Side-chain swaps in a nanobody against shikimate kinase

The target is shikimate kinase from Corynebacterium: MSKPRIVLVGPPGAGKTTVGRRLASTLSLQFVDTDQLIEEQYGTACGEVFSSLGEEQFRVAERAQVKKALAGSGVVSVGGGAVTTEETRELFADHTVVWLDVSDEVGFSRTSAAGTRPVLEADDPQKHYAELLASRRDWYREVSTYHVGTDGKRPSALVAEILELISRD

The starting nanobody, numbered sequentially along its chain, is: QVKLEESGGGLVQAGRSLRLSCAASEHFSSLASIGWFRQAPGKERESVAVIYIEFNYISYADSVKGRFTISRDNAKKTLYLQMNSLKPEDTAVYYCAALSKENWEDASWGQGTQVTVSS

This is the structural model for those sequences.
């Protein structure tokens, strides 16, 4: 039974796409992104799929794509919200799972196009991001084999660290 | 790098409406976020409305909430800002800005479009 060489989990802004593509290239493996698989299935962006299906049905579709990706090969990036579903977390058993961790401040800055950060009292996207990360962090920890902090590290350093971690039998 | 081109600015009377457009060179699925920012003379640039694509969240500045609406057309790779009930204090250069999922260090910015609201 084939399985991915590496599975990446972590919140938005942790570097899963950048690091995952570079890992796949370095290892001469394909890169698979479960959010992209959902987009291909529905013909539109993940956020619009989420809005049209609602969260419950999105998580069902997401679990199906995660299961499919984990039955394949390569380097797999798993959508940041996938860990919220217990049945999806169970799929990670016996996989090499790298948790790309990030502080809420750094993770938010990596998702924000804003050059400025005025506090918006009625609408606080940084607080929303921090709440998302806090609600999911224990689940990222639960499913992971390795924990890699990403604050202050360039993508090339992260790739090197991960390759070192997984290079043993 | 994503290229961004704004349009739709101009001179408008207070109480009237304008719609700004921002054409992107890449599909929105490659972006972490995209939004509208503005800078009035002598003031710092501020966010107006932002779509955080990666965590499915839309934010608005308090000063525009209920009057402005951000939206997008994924097929046309175009972001919109519908500005209703315009006030003289909305006078500014409006910028579109986006952050790529793969290039988290630098946002891409449009050149800006002037919106002037006369009393």

All structures and binding effects described here are computed predictions, and none comes from a measurement.

Q: What happens in the first trial, which makes F55S in CDR2 and A97V in CDR3?

A: Predicted affinity decreases sharply, and the starting nanobody remains the working design. The binder's Phe55 lies against target Phe108, Thr111, His128 and Tyr129, while its Ala97 only grazes target Ala113. The variant cannot be docked with confidence. A small, polar serine would plausibly leave that aromatic patch uncovered, though the valine may share the blame.

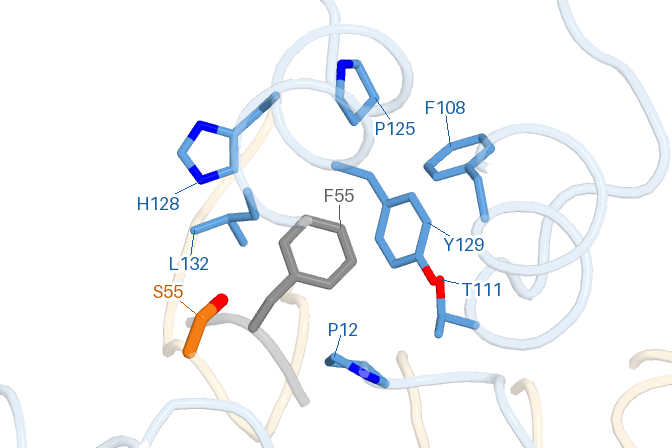
F55S laid onto the earlier design's pose near target Phe108, His128 and Tyr129, with the old side chain gray, the new one orange and target residues blue. These views use one predicted model apiece and draw its polar contacts as dashes; only those that persist from model to model count as bonds in the text.

Q: How does the binder respond to E54F in CDR2 with E102R in CDR3?

A: Predicted affinity decreases, so neither swap stays. Phe54 keeps the glutamate's contact with target Pro12 and adds Thr111. Arg102 merely brushes target Thr18, whereas Glu102 touched Thr17, hydrogen-bonded to Thr18 through its backbone and formed a salt bridge with Arg21. A positive charge near that arginine may be unwelcome. Elsewhere, binder Trp104 gains target Leu158 and binder Phe37 loses target Ala114.

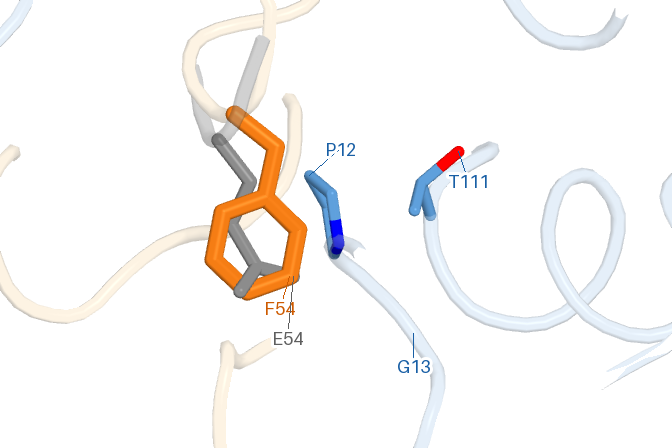
E54F with target Pro12, Gly13 and Thr111.

Q: What about A32K in CDR1, together with F55W and Y57R in CDR2?

A: There is a large decrease in predicted affinity, and the trio is dropped. Binder Ala32 rests on target Thr111, Phe55 covers the aromatic patch, and Tyr57 meets target Pro125 and His128 while hydrogen-bonding to Asp123. No reliable pose emerges afterward. Long, charged side chains may fit these close contacts poorly, but no swap can be singled out.

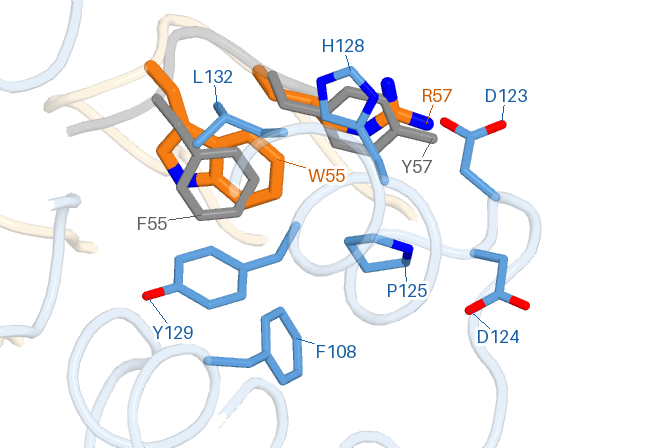
F55W and Y57R with target Phe108, Asp123, Pro125, His128 and Tyr129.

Q: What does E102N do alone in CDR3?

A: Predicted affinity increases, and this becomes the working design. Asn102 gives up the salt bridge to target Arg21 and keeps just a light touch on Thr18. Its binder neighbor Asn103, however, now contacts target Gly13 and Arg110 and hydrogen-bonds to the Arg110 backbone. The shorter, neutral residue may let the loop settle differently, in a way worth more than the exposed ion pair.

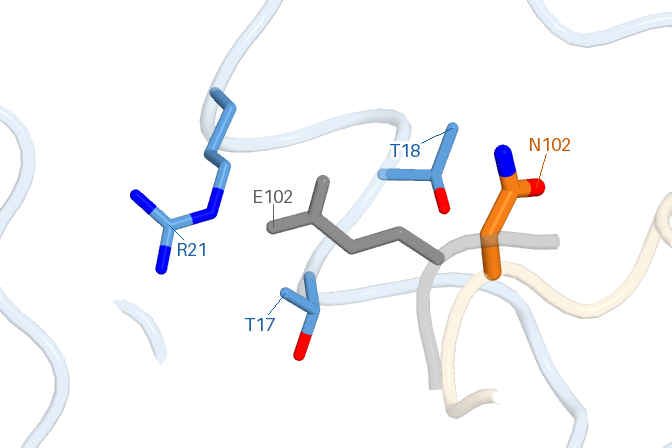
E102N with target Thr17, Thr18 and Arg21.

Q: And N103Y, one position along?

A: This swap decreases predicted affinity, so Asn103 stays. The asparagine hydrogen-bonds to the backbone of target Gly15 and Arg110. Tyrosine bonds to the Gly13 backbone instead and spreads over Gly13, Gly15, Arg110 and Thr111, while binder Trp104 loses its contact with target Arg110. The ring touches more surface, but apparently at the expense of well-placed bonds and its neighbor's fit.

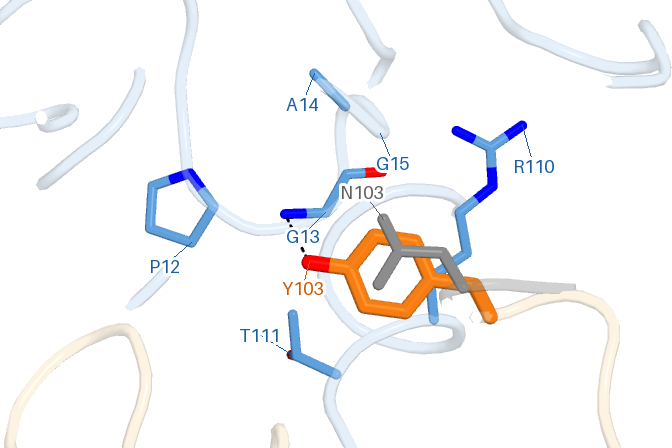
N103Y with target Gly13, Gly15, Arg110 and Thr111.

Q: Where do I58L in CDR2 and A98P in CDR3 lead?

A: They lead to a steep decrease in predicted affinity and are set aside. Binder Ile58 and Ala98 only skim target Asp123 and Ala113, respectively, and the variant has no dependable pose. Such light contacts do not explain the loss. Proline restricts the backbone and removes an amide hydrogen, so it may distort the base of CDR3.

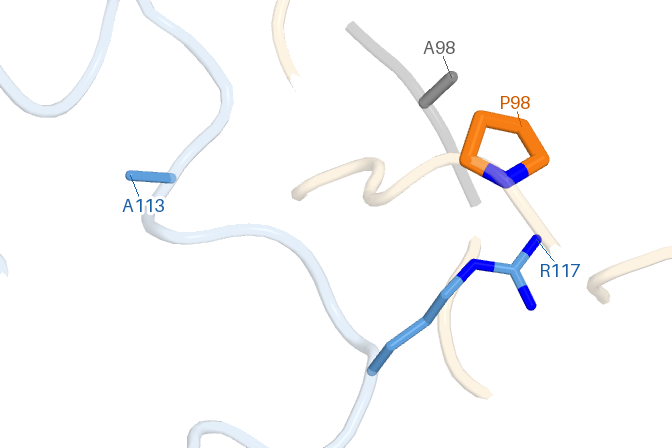
A98P with target Ala113 and Arg117.

Q: What follows from S29I and S33T in CDR1, plus E54D in CDR2?

A: Predicted affinity decreases greatly, and the working design stands. Binder Ser29 just reaches target Glu39, Ser33 hydrogen-bonds to the backbone of target Thr111 and Ala113, and Glu54 rests on target Pro12. The changed binder finds no convincing placement. Threonine's extra methyl could crowd those bonds, or aspartate could fall short of the proline; this trial cannot say which swap matters.

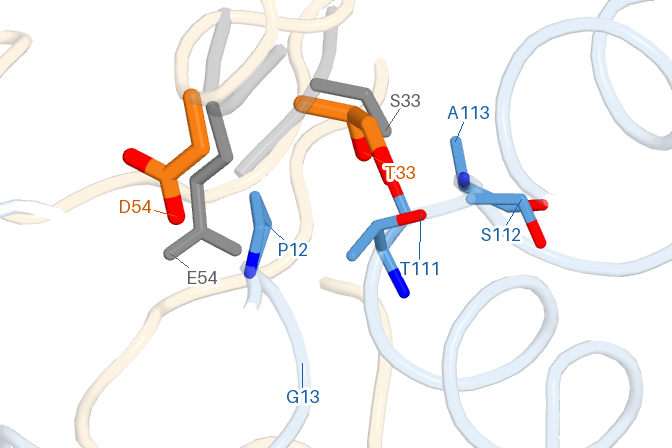
S33T and E54D with target Pro12, Thr111, Ser112 and Ala113.

Q: How does E54L fare by itself?

A: Predicted affinity decreases, and Glu54 is retained. Leucine contacts target Pro12 just as glutamate does. The differences appear in CDR3, where binder Asn102 gains a backbone hydrogen bond to target Thr18, but binder Asn103 loses its contact with target Gly13 and its grip on Arg110. The cost may therefore be indirect, since the local contact does not account for it.

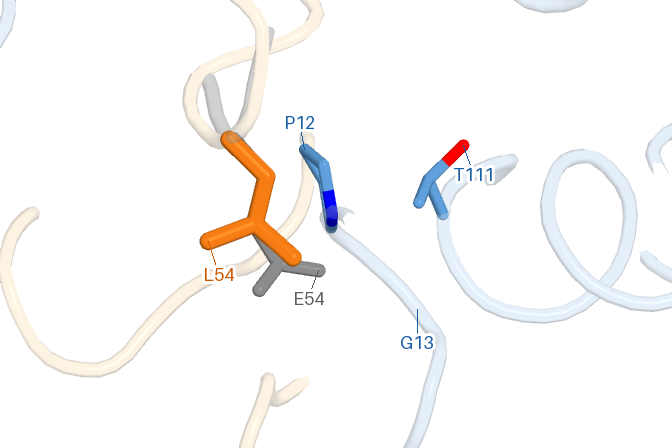
E54L with target Pro12, Gly13 and Thr111.

Q: Suppose a trial spans all three CDRs, with S33E, N56G and N102D?

A: The decrease in predicted affinity is large, and nothing carries forward. Binder Asn56 sits lightly against target Gly47 and Phe50, and Asn102 against target Thr18; the variant's pose is too uncertain to read. Glutamate is a reasonable suspect, being longer than Ser33 and unable to donate a hydrogen bond to the target backbone as its hydroxyl can.

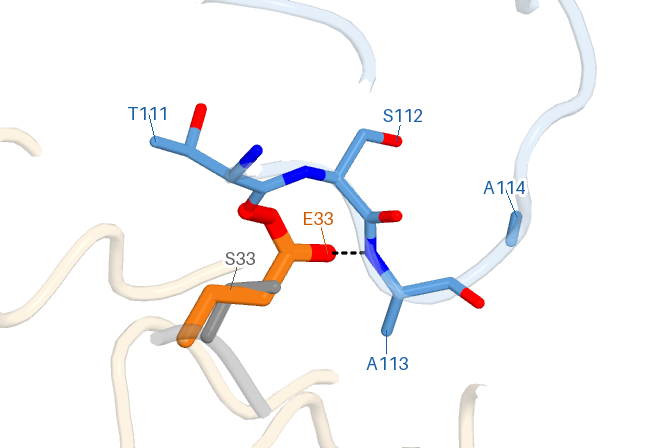
S33E with target Thr111, Ser112, Ala113 and Ala114.

Q: What is the effect of L99Y and N102Y, both in CDR3?

A: Predicted affinity decreases steeply, so both are discarded. Binder Leu99 nestles along target Arg110, Thr111, Ser112 and Ala113, where a helix gives way to a loop, and Asn102 is at the fringe by target Thr18. With the tyrosines, no trustworthy complex is modelled. Either ring may be too bulky for its place.

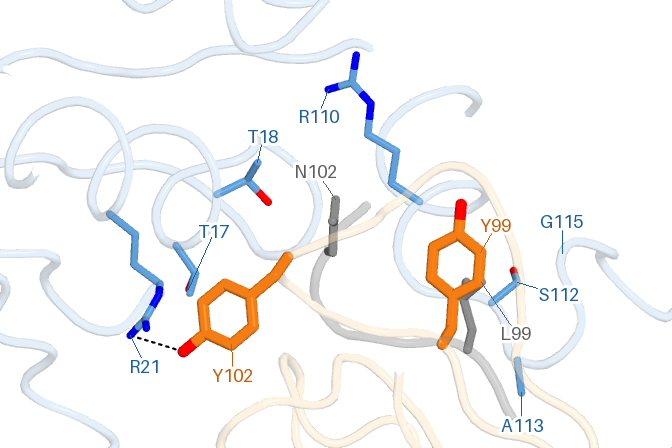
L99Y and N102Y with target Thr18, Arg21, Arg110, Ser112 and Ala113.

Q: How about A32L, F55Y and K101V, one in each CDR?

A: The combination brings a large decrease in predicted affinity and is not kept. Binder Ala32 abuts target Thr111, Phe55 now lies on target Phe108, His128, Tyr129 and Leu132, and Lys101 hardly meets target Thr18. The variant cannot be placed reliably. Leucine might crowd the threonine, or tyrosine might bury an unpaired hydroxyl.

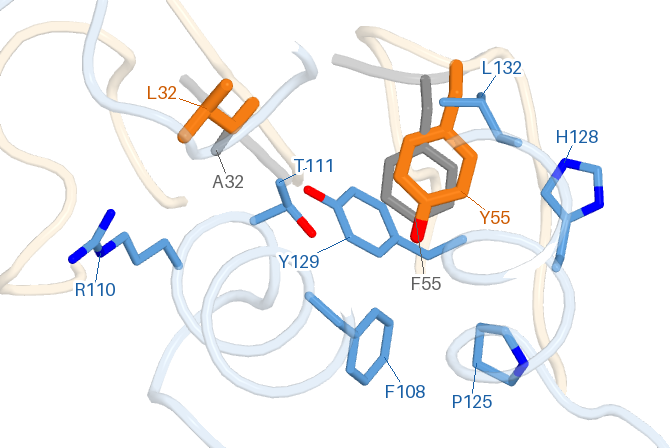
F55Y and A32L with target Phe108, Thr111, His128, Tyr129 and Leu132.

Q: What happens when F55W in CDR2 is paired with S100R in CDR3?

A: Predicted affinity increases, and both swaps join the working design. Trp55 keeps the phenylalanine's partners, extends to target Pro12 and Pro125, and hydrogen-bonds to Thr111. Binder Asn102 also gains a backbone bond to target Thr18. Position 100 makes no lasting contact as serine or arginine, so the broader indole ring is the likelier contributor, although it is not tested alone. The earlier loss involving F55W may thus have come from its companions.

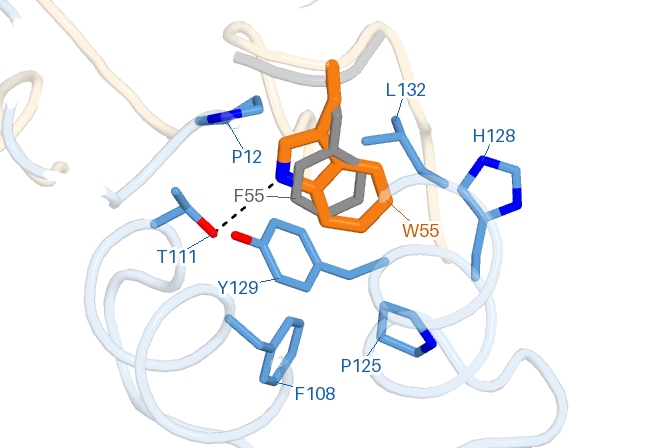
F55W with target Pro12, Phe108, Thr111, Pro125, His128, Tyr129 and Leu132.

Q: What do Y52G and S59R in CDR2 do alongside A98D in CDR3?

A: They decrease predicted affinity by a wide margin, leaving the working design as it is. Binder Tyr52 leans on target Phe108, Ser112 and Pro125, Ser59 also meets that proline, and Ala98 grazes target Ala113. No credible pose remains. Glycine removes an entire packing surface, and the new charges may sit badly beside nonpolar partners.

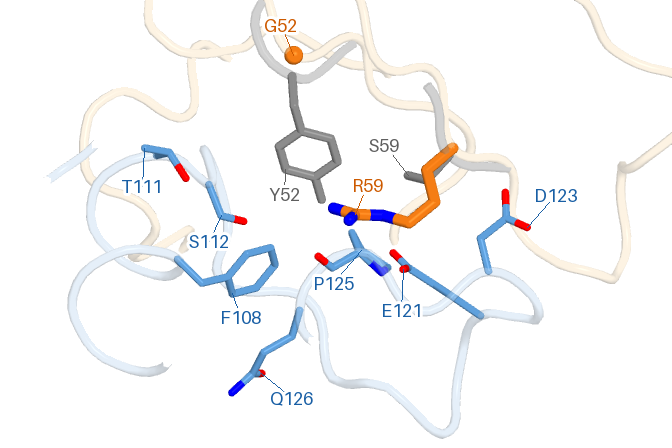
S59R and Y52G laid onto the earlier design's pose, with target Phe108, Ser112, Asp123 and Pro125.

Q: What comes of A98V on its own?

A: Predicted affinity decreases, and Ala98 stays. Valine makes the same faint contact with target Ala113 as alanine, so the contacts offer no explanation. Every replacement tried here belongs to a poorer variant, which suggests that the base of CDR3 prefers a small residue.

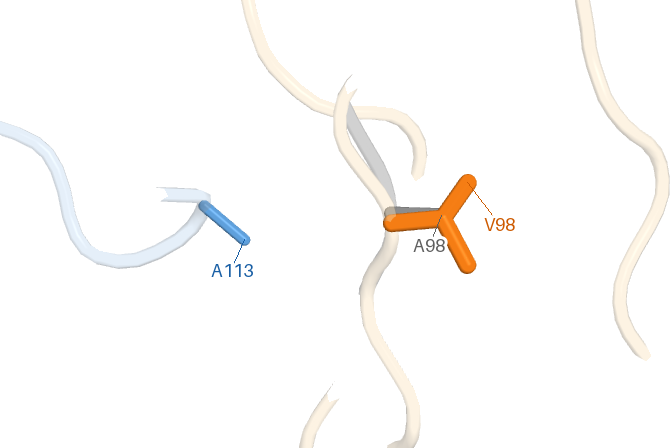
A98V with target Ala113.

Q: What results from I53L and Y57L in CDR2 with L99I in CDR3?

A: The result is an increase in predicted affinity, and all three enter the working design. Leu53 picks up a glancing contact with target Gly47, where isoleucine had no steady partner. Leu57 keeps the tyrosine's contacts with target Pro125 and His128, and Ile99 keeps the leucine's with target Thr111, Ser112 and Ala113. With the partners so little changed, a subtler improvement in shape may be responsible, but no single swap can claim it.

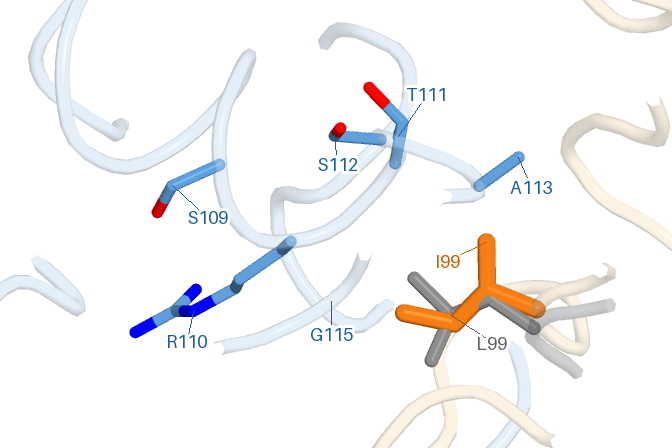
L99I with target Thr111, Ser112 and Ala113.

Q: And what does I99N do?

A: Predicted affinity decreases sharply, so Ile99 is kept. The isoleucine lies along target Thr111, Ser112 and Ala113, and with asparagine the binder has no well-defined pose. Because the swap comes alone and changes polarity more than size, it suggests that this position needs a hydrophobic side chain.

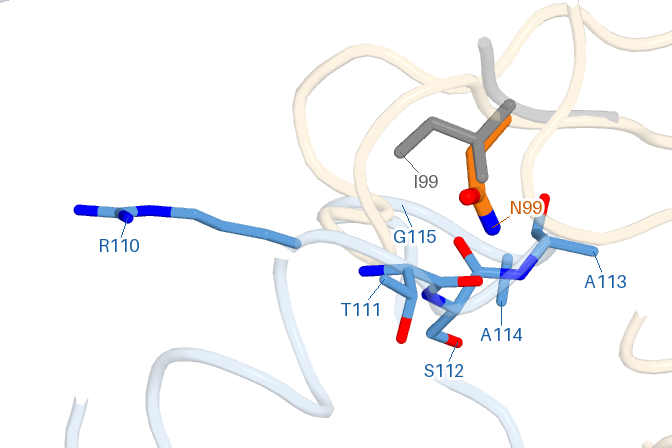
I99N laid onto the earlier design's pose, with target Thr111, Ser112 and Ala113.

The best design overall carries I53L, F55W, Y57L, L99I, S100R and E102N. Its interface is modelled with confidence, and its predicted affinity shows a large increase over the start.

Its sequence is: QVKLEESGGGLVQAGRSLRLSCAASEHFSSLASIGWFRQAPGKERESVAVIYLEWNLISYADSVKGRFTISRDNAKKTLYLQMNSLKPEDTAVYYCAAIRKNNWEDASWGQGTQVTVSS

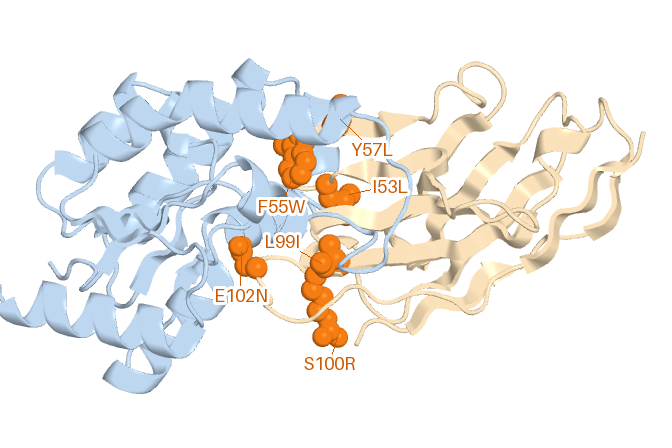
The whole final complex, with the target pale blue, the binder pale orange and side chains that differ from the start as orange spheres.

What, then, does this target want? The predictions favor a broad aromatic at binder position 55, where tryptophan covers target Phe108, Tyr129 and Leu132 and, in the final model, hydrogen-bonds to His128. Binder Tyr52, Leu57 and Ser59 gather around target Pro125. Along target Thr111 to Ala113, the preference is for a branched hydrophobic residue at binder position 99, with small Ala32 and hydrogen-bonding Ser33, though those two are only ever changed in combinations.

The final model also rests on positions never varied. Binder Trp104 lies against target Gly15, Thr18, Val19, Arg110, Pro155 and Leu158. Binder Phe37, Arg45, Ser47, Asp106 and Trp109 hold the target loop from Ala113 to Glu121, and binder Arg72 forms a salt bridge with target Glu48.

The predictions further favor keeping the binder's Glu54, Ala98 and Asn103, and choosing asparagine over glutamate at 102 despite the lost salt bridge. They argue against a polar residue at 99, stripping the rings from 52 or 55, and adding bulk at 98 or 103 merely to touch more of the target.